Mutational analysis of a minibinder against 6-carboxy-5,6,7,8-tetrahydropterin synthase

The target was 6-carboxy-5,6,7,8-tetrahydropterin synthase from Flammeovirgaceae.

Target sequence: MKIFKSYTFEAAHFLPHMPEGHPCRRIHGHSWKMELHFDGELVMPYEWLIDFHEIDTAVDPIYKILDHNFLNEVEGLENPTSEVISIWVWNKVKAKLPALYKVVIFETPEAGSEYLGE

Starting minibinder: NHYLRRQKRSKRIMARVLRAQLQKLQRRAKEQDLSNKALDLIEEFKNQFEDAKELFRKVENSDDDDEMDRLVDKVNEAFLAMAKTHRQIIAEL

In silico complex, binder last:
């Protein structure tokens, strides 16, 4: 069985390794979306994979770090591409929620990154 | 104009991020005994944010690509100064 939860947050970032004049070298803000995907078996007698509240509890500390923040000031996010953010989220959550198999980060509604723990 | 719309949205989000950071620092200053240096830096950050509000207003009201480019450069300069002040505050905490 597969389930997911999504979270939206607002944050500013820039990409420090871009050439001068590149638009991404300038500070800018996005509404980001983060999806956490889980794979596992139904737990009897409730017939759920995971309590969604347990997912929220594990995510809350990292959500508070990301939301309304300047991502480049977060340890491990000094180069905050959607790819780097997806890996950072995985590393913070996987040990707490072992059924996690994929993190998706949308920088915009049209573009994002998927990380599967490879 | 797609460019203008994207810049306005981006700068609204930036303004909300900066306001949230200022509110967090002000709350900490009320709840804890911070050094005089930390309190002075928080006041500087507040003044920088108040000055930046006029830039954010101008971004919101701009209808010209060349004006927007100049405003975005000024917003970027203001943010870099605020980010430096913010790092100095964190170092005092």
């Amino acid at each position: 069985m597969k389930i997911f939860k999504s979270y939206t947050f607002e944050a500013a970032h820039f990409l420090p390794h871009m050439p001068e004049g590149h638009p991404c070298r300038r500070i800018h803000g996005h509404s980001w979306k983060m999806e956490l995907h889980f794979d596992g078996e139904l737990v009897m007698p409730y017939e759920w994979l995971i309590d969604f509240h347990e997912i929220d509890t594990a995510v809350d500390p990292i959500y508070k770090i990301l939301d309304h923040n300047f991502l480049n000031e977060v340890e491990g996010l000094e180069n905050p591409t959607s790819e780097v953010i997806s890996i950072w989220v995985w590393n913070k959550v996987k040990a707490k929620l072992p059924a996690l198999y994929k993190v998706v980060i949308f920088e915009t509604p049209e573009a994002g990154s998927e990380y599967l723990g490879e | 104009n797609h460019y203008l719309r994207r810049q306005k949205r981006s700068k609204r989000i930036m303004a909300r991020v900066l306001r949230a950071q200022l509110q967090k620092l002000q709350r900490r200053a009320k709840e804890q005994d911070l050094s005089n240096k930390a309190l002075d830096l928080i006041e500087e950050f507040k003044n920088q944010f108040e000055d930046a509000k006029e830039l954010f207003r101008k971004v919101e009201n701009s209808d010209d690509d060349d004006e927007m480019d100049r405003l975005v450069d000024k917003v970027n300069e203001a943010f870099l100064a605020m980010a430096k002040t913010h790092r100095q505050i964190i170092a005092e905490l």

All structures and binding effects here are computed estimates that await experimental confirmation.

Trial 1 introduced V17H and A20V into helix 1 of the binder. The variant was predicted to bind far less tightly than the incumbent, the best design so far, which here was the starting sequence. V17 had packed against target A11, H68 and N69, and A20 against H68. The variant could not be placed reliably on the target. Larger side chains may have crowded this patch, though neither mutation was tested alone.

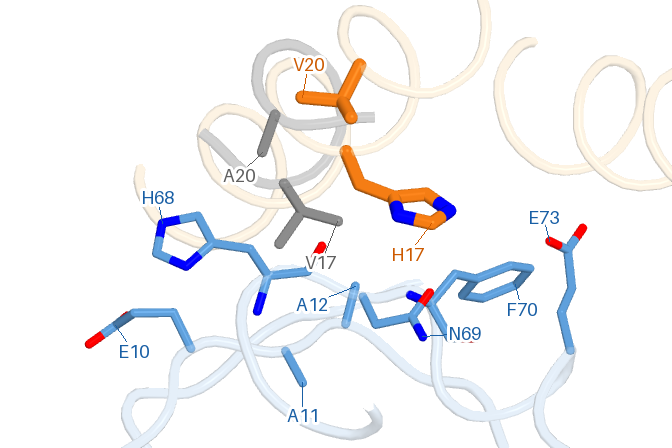
V17H and A20V near target A11, H68 and N69, with old side chains in gray, new ones in orange and target residues in blue. Throughout, dashed lines are the polar contacts of just the one model drawn; a bond that most other predictions lack is treated as absent in the text.

With M14A, V17M and N76G, the binder in trial 2 ranked far below the incumbent in predicted binding. M14 had rested on target I27 and H28, while N76 in helix 3 had packed on I27 and hydrogen-bonded to its backbone. No dependable binding geometry emerged. Trimming both residues while lengthening residue 17 plausibly disturbed the seating of both helices.

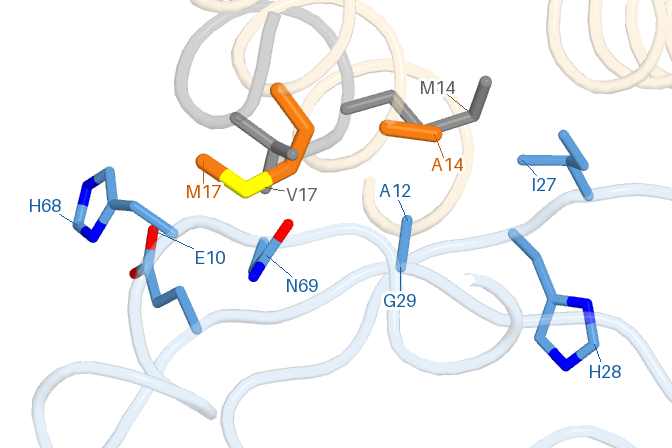
V17M and M14A near target I27, H28, H68 and N69.

In trial 3, the expected effect of V17S, D73N and A83L on affinity was detrimental. Serine kept only the target H68 contact of the three made by valine, and the salt bridge from binder D73 to target R26 became a neutral hydrogen bond. Binder L83 reached target F70 and binder L80 met target I27, but this added packing apparently did not cover the losses.

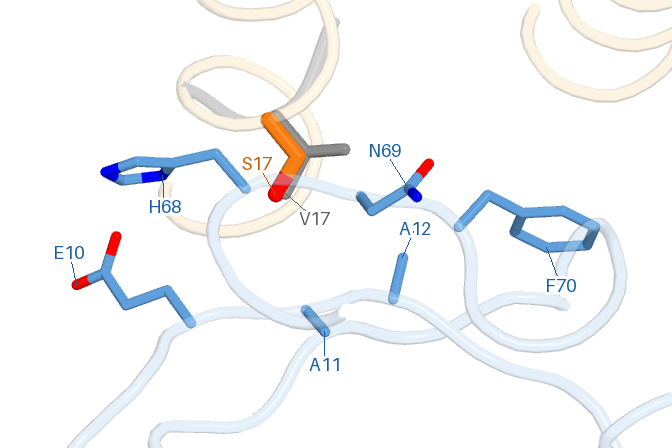
V17S near target A11, H68 and N69.

Under I13V, R16M and A20L in trial 4, the modelled interface became much weaker. I13 had spanned target E10, G29, H30 and S31, whereas the shorter valine reached only G29 and H30. Methionine at 16 still touched target E10 but could not replace the arginine's salt bridge, and L20 lay on H68 as alanine had. Lost coverage and charge pairing around E10 offered a likely explanation.

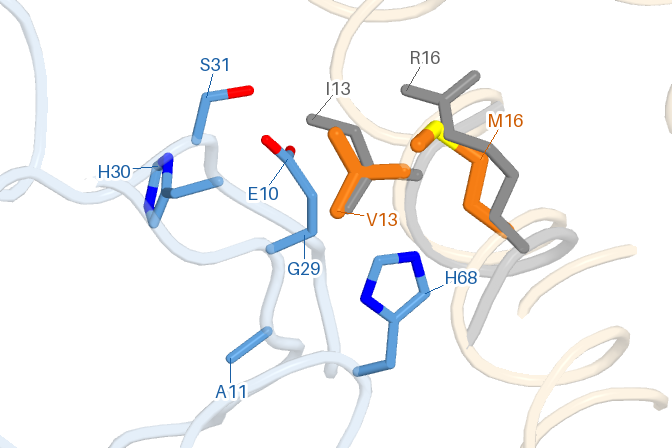
I13V and R16M near target E10, G29, H30 and S31.

The S10N, F79V variant of trial 5 was predicted to bind less tightly than the incumbent. S10 had hydrogen-bonded to the backbone of target G29, while asparagine leaned on H28 instead. V79 retained the contacts with target I27 and F70, though with less hydrophobic surface than phenylalanine. Binder Q21 also moved its hydrogen bond from the target H68 backbone to N69, and binder A83 met F70. Either mutation could have carried the cost.

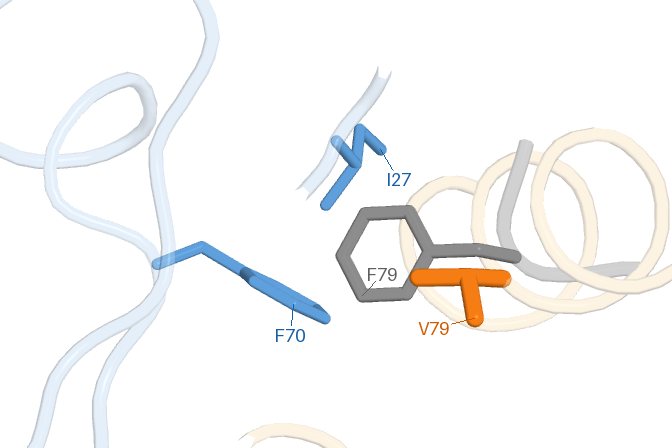
F79V near target I27 and F70.

With Q21R, trial 6 ranked alongside the incumbent in predicted binding and did not replace it. Arginine gave up the glutamine's hydrogen bond to the target H68 backbone and lay against N69 and F70. Elsewhere, binder F79 gained contact with target A12, while binder R87 lost its salt bridge to target E73. These changes seemed to cancel.

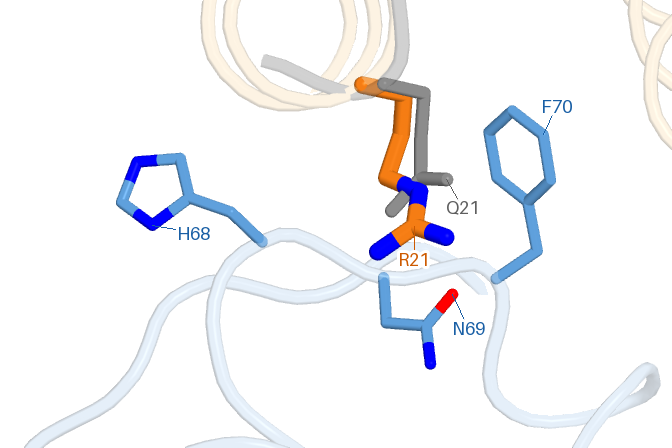
Q21R near target H68, N69 and F70.

The computed effect of D73S and F79I in trial 7 was a loss of affinity. Serine only grazed target R26, where aspartate had formed a salt bridge, and isoleucine kept target I27 but no longer reached F70. Binder Q21 added a hydrogen bond to target N69, which apparently could not offset two diminished contacts on helix 3.

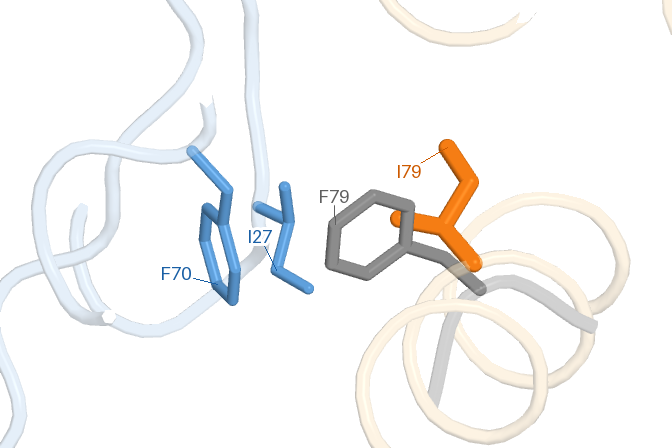
F79I near target I27 and F70.

Under Q21I in trial 8, the modelled interface became much stronger, and the variant became the incumbent. The hydrogen bond to the target H68 backbone disappeared, and isoleucine only brushed H68 and N69. The new contacts lay on helix 3, where binder F79, L80 and A83 packed on target A12, I27 and F70, respectively. The benefit may therefore have been indirect, through better seating of the helices, although each of these contacts had also appeared in a variant that did not improve.

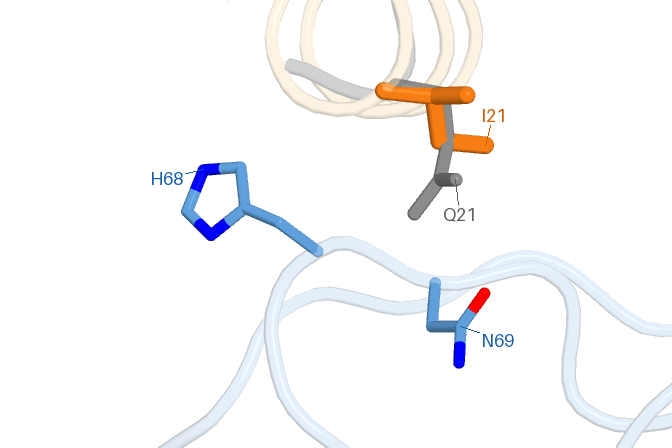
Q21I near target H68 and N69.

Trial 9 added L80R to the Q21I design, and the variant was predicted to bind far less tightly. Leucine had packed on target I27. Arginine lost that contact and brought its positive charge close to target R25. In this setting, the likely cost was repulsion with no packing or hydrogen bond to compensate.

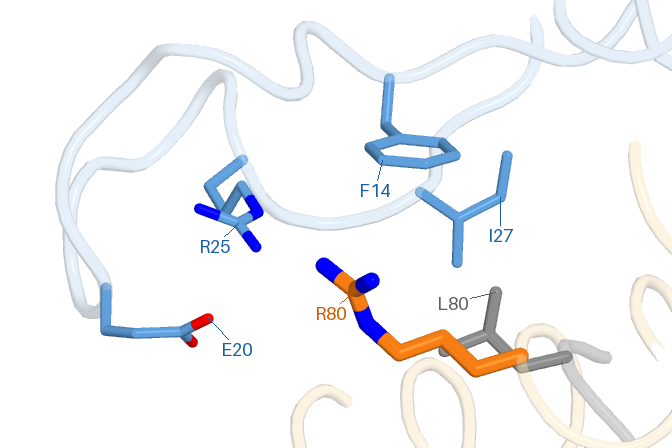
L80R near target F14, E20, R25 and I27.

With K30R, E43A and L80R, trial 10 ranked below the incumbent in predicted binding. Binder positions 30 and 43, on helices 1 and 2, had no persistent target contact before or after mutation. R80 again left target I27 and sat near the charge of R25, but now hydrogen-bonded to the R25 backbone. That bond may explain why the drop was smaller than with L80R alone.

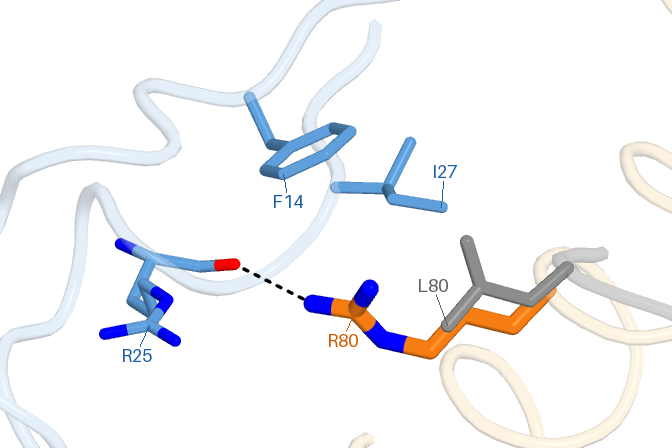
L80R near target F14, R25 and I27.

In trial 11, the expected effect of R16I, D73E and K84R on affinity was strongly detrimental. Isoleucine at 16 gave up the salt bridge to target E10 and scarcely touched H68, and binder I13 also lost contact with E10. Glutamate at binder position 73 preserved the salt bridge to target R26, while residue 84 remained off the interface. As in trial 4, suspicion fell on the lost E10 interactions.

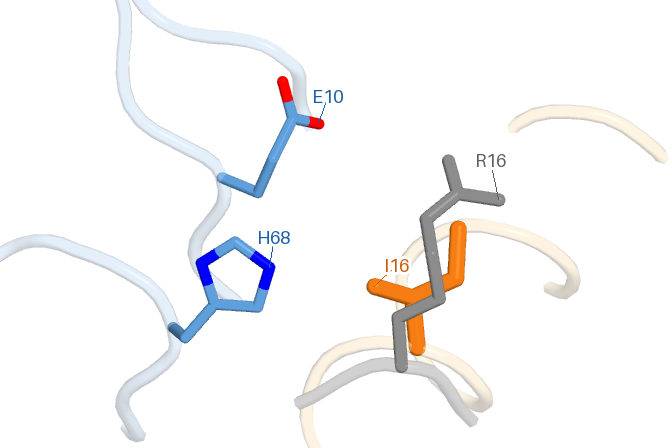
R16I near target E10 and H68.

Under M14R and A20T in trial 12, the modelled interface became much weaker. Methionine and alanine had supplied nonpolar packing on target I27 and H28 and on H68, respectively, and the variant found no well-defined position on the target. A charge at 14 or a branched side chain at 20 may have fitted poorly, but the two could not be separated.

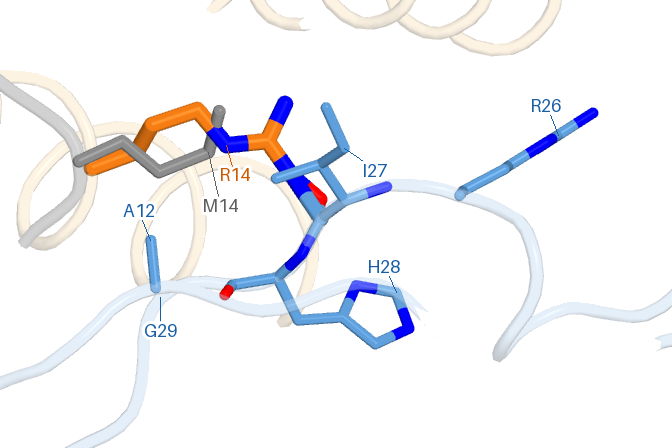
M14R near target R26, I27 and H28.

The D40A variant of trial 13 was predicted to bind about as tightly as the incumbent, which was retained. Neither aspartate nor alanine at this helix 2 position made lasting contact with the target, consistent with the neutral result.

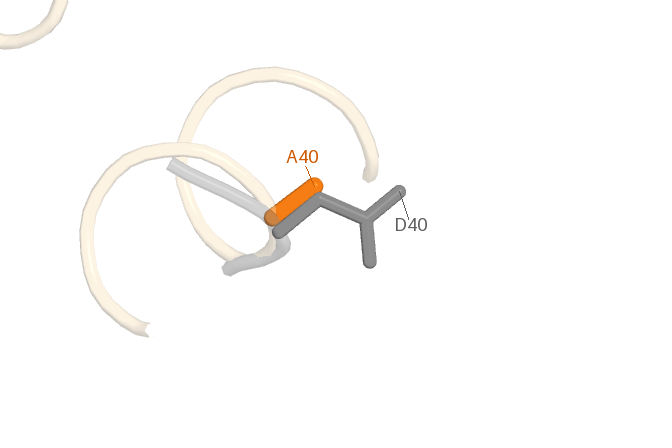
D40A, with no target residue close enough to be drawn.

With F79H and H86F, trial 14 ranked below the incumbent in predicted binding. F79 had bridged target A12, I27 and F70, but the more polar histidine only skimmed I27. Binder N76 also lost its hydrogen bond to the I27 backbone, and binder L80 its packing there. F86 lay on target F70 and E73, improving on the histidine's marginal contact. Binder Y3 hydrogen-bonded to target R26, and binder M14 reached target A12 and G29. These additions apparently mattered less than the loosened hold on I27.

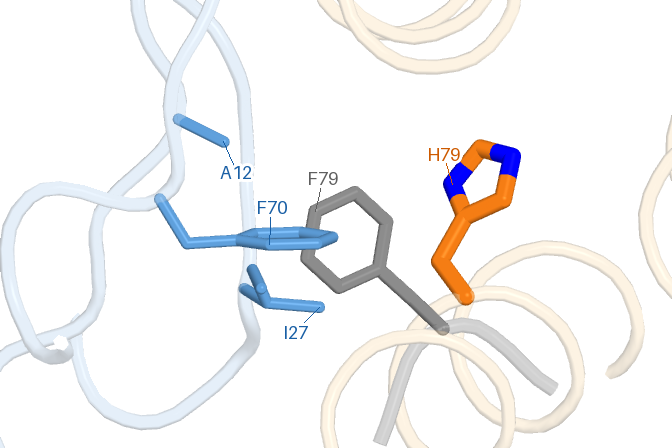
F79H near target A12, I27 and F70.

The computed effect of F79L and K84L in trial 15 was a large loss of affinity. Leucine at 79 kept target I27 but lost A12 and F70, while residue 84 stayed clear of the target. On helix 1, M14 gained contacts with target A12 and G29, and V17 with target E10. Together with the valine, isoleucine and histidine variants, this suggested that position 79 needed a large, nonpolar ring, although it was never mutated alone.

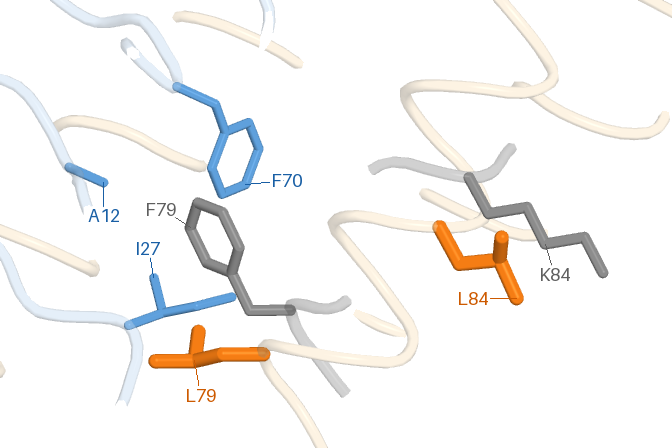
F79L near target A12, I27 and F70.

Under M14A, D73R and K84E in trial 16, the modelled interface became weaker. Alanine kept target H28 but lost I27. Arginine at 73 carried the same charge as target R26, the aspartate's former partner, and made no stable contact, nor did residue 84. Helix 1 rearranged its contacts, with Y3 touching target P23, S10 bonding to target G29 through its own backbone, and K11 bonding to the target I27 backbone. However, binder N76 lost its I27 hydrogen bond and binder F79 its A12 contact. A poorer hold on R26 and I27 was the probable cause.

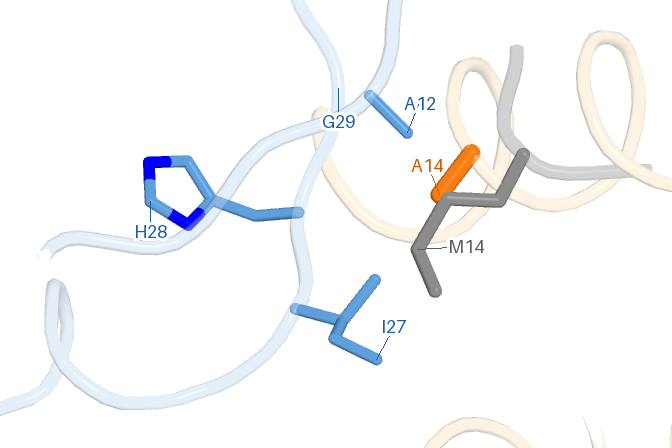
M14A near target A12, I27, H28 and G29.

The N76Q, L80R, H86K variant of trial 17 was predicted to bind more tightly and became the incumbent. Q76 kept the asparagine's packing on target R26 and its hydrogen bond to the I27 backbone, and added packing on I27. K86 formed a salt bridge with target E73, which histidine had hardly reached. Unlike in trials 9 and 10, R80 both packed on target I27 and hydrogen-bonded to the R25 backbone, with no close approach of like charges. Its value thus seemed to depend on its neighbors, and no single mutation could be credited.

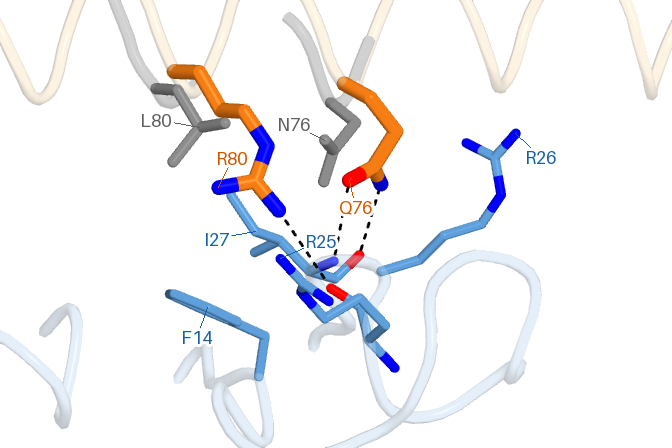
N76Q and L80R near target R25, R26 and I27.

With V72E and K86R added, trial 18 ranked above the incumbent in predicted binding and replaced it. Valine had made only slight contact with target R26, whereas glutamate packed against it and formed a salt bridge, joining binder D73 on the same arginine. R86 exchanged the lysine's salt bridge to target E73 for a hydrogen bond to target N69, while binder R87 paired with E73. The second acid at R26 was a plausible source of the gain, but it was not tested separately.

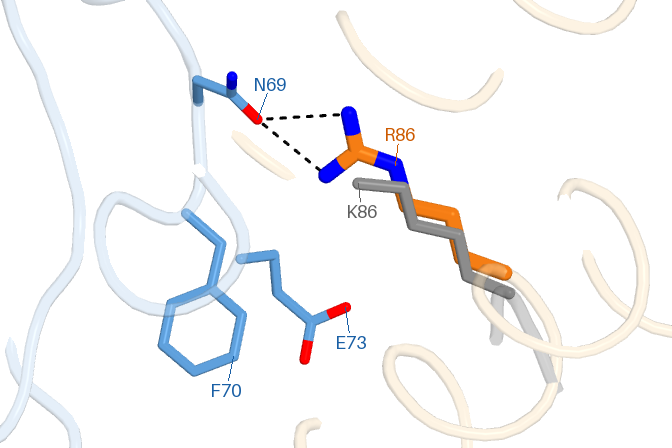
K86R near target N69, F70 and E73.

This design was the best overall, carrying Q21I, V72E, N76Q, L80R and H86R relative to the start. It was predicted to bind far better than the starting design, with a confidently modelled interface.

Final sequence: NHYLRRQKRSKRIMARVLRAILQKLQRRAKEQDLSNKALDLIEEFKNQFEDAKELFRKVENSDDDDEMDRLEDKVQEAFRAMAKTRRQIIAEL

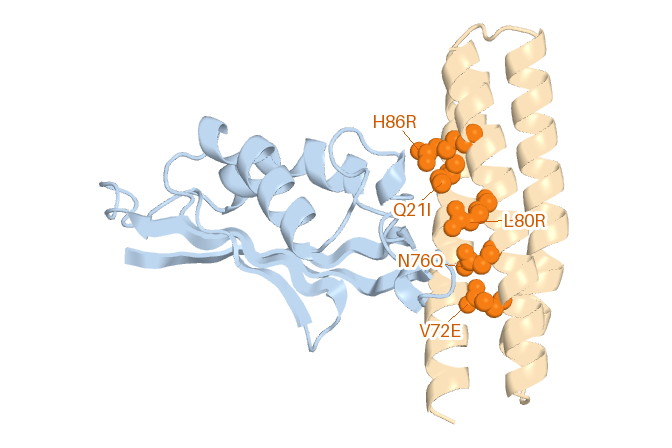
The final complex, with the target in pale blue, the binder in pale orange and side chains that differ from the start as orange spheres.

Overall, the predictions favored an interface carried by binder helices 1 and 3. On helix 1, they favored S10 bonding to the target G29 backbone, R16 pairing with target E10, and nonpolar I13, M14, V17 and a small A20 covering the surface from target I27 and H30 across to H68. Isoleucine was preferred at 21 despite making little direct contact. On helix 3, they favored acids at 72 and 73 for target R26, an amide at 76 for the I27 backbone, and phenylalanine at 79 across target A12, I27 and F70. Basic residues at 86 and 87 suited target N69 and E73.

The predictions disfavored variants that removed the charge pairs with target E10 or R26, replaced F79, shortened I13 or M14, swapped out V17, or enlarged A20. Arginine at 80 was favorable only alongside other helix 3 mutations, when it kept its packing on target I27 and avoided the charge of R25. Most of these preferences came from combined mutations, so they were less certain for any one position.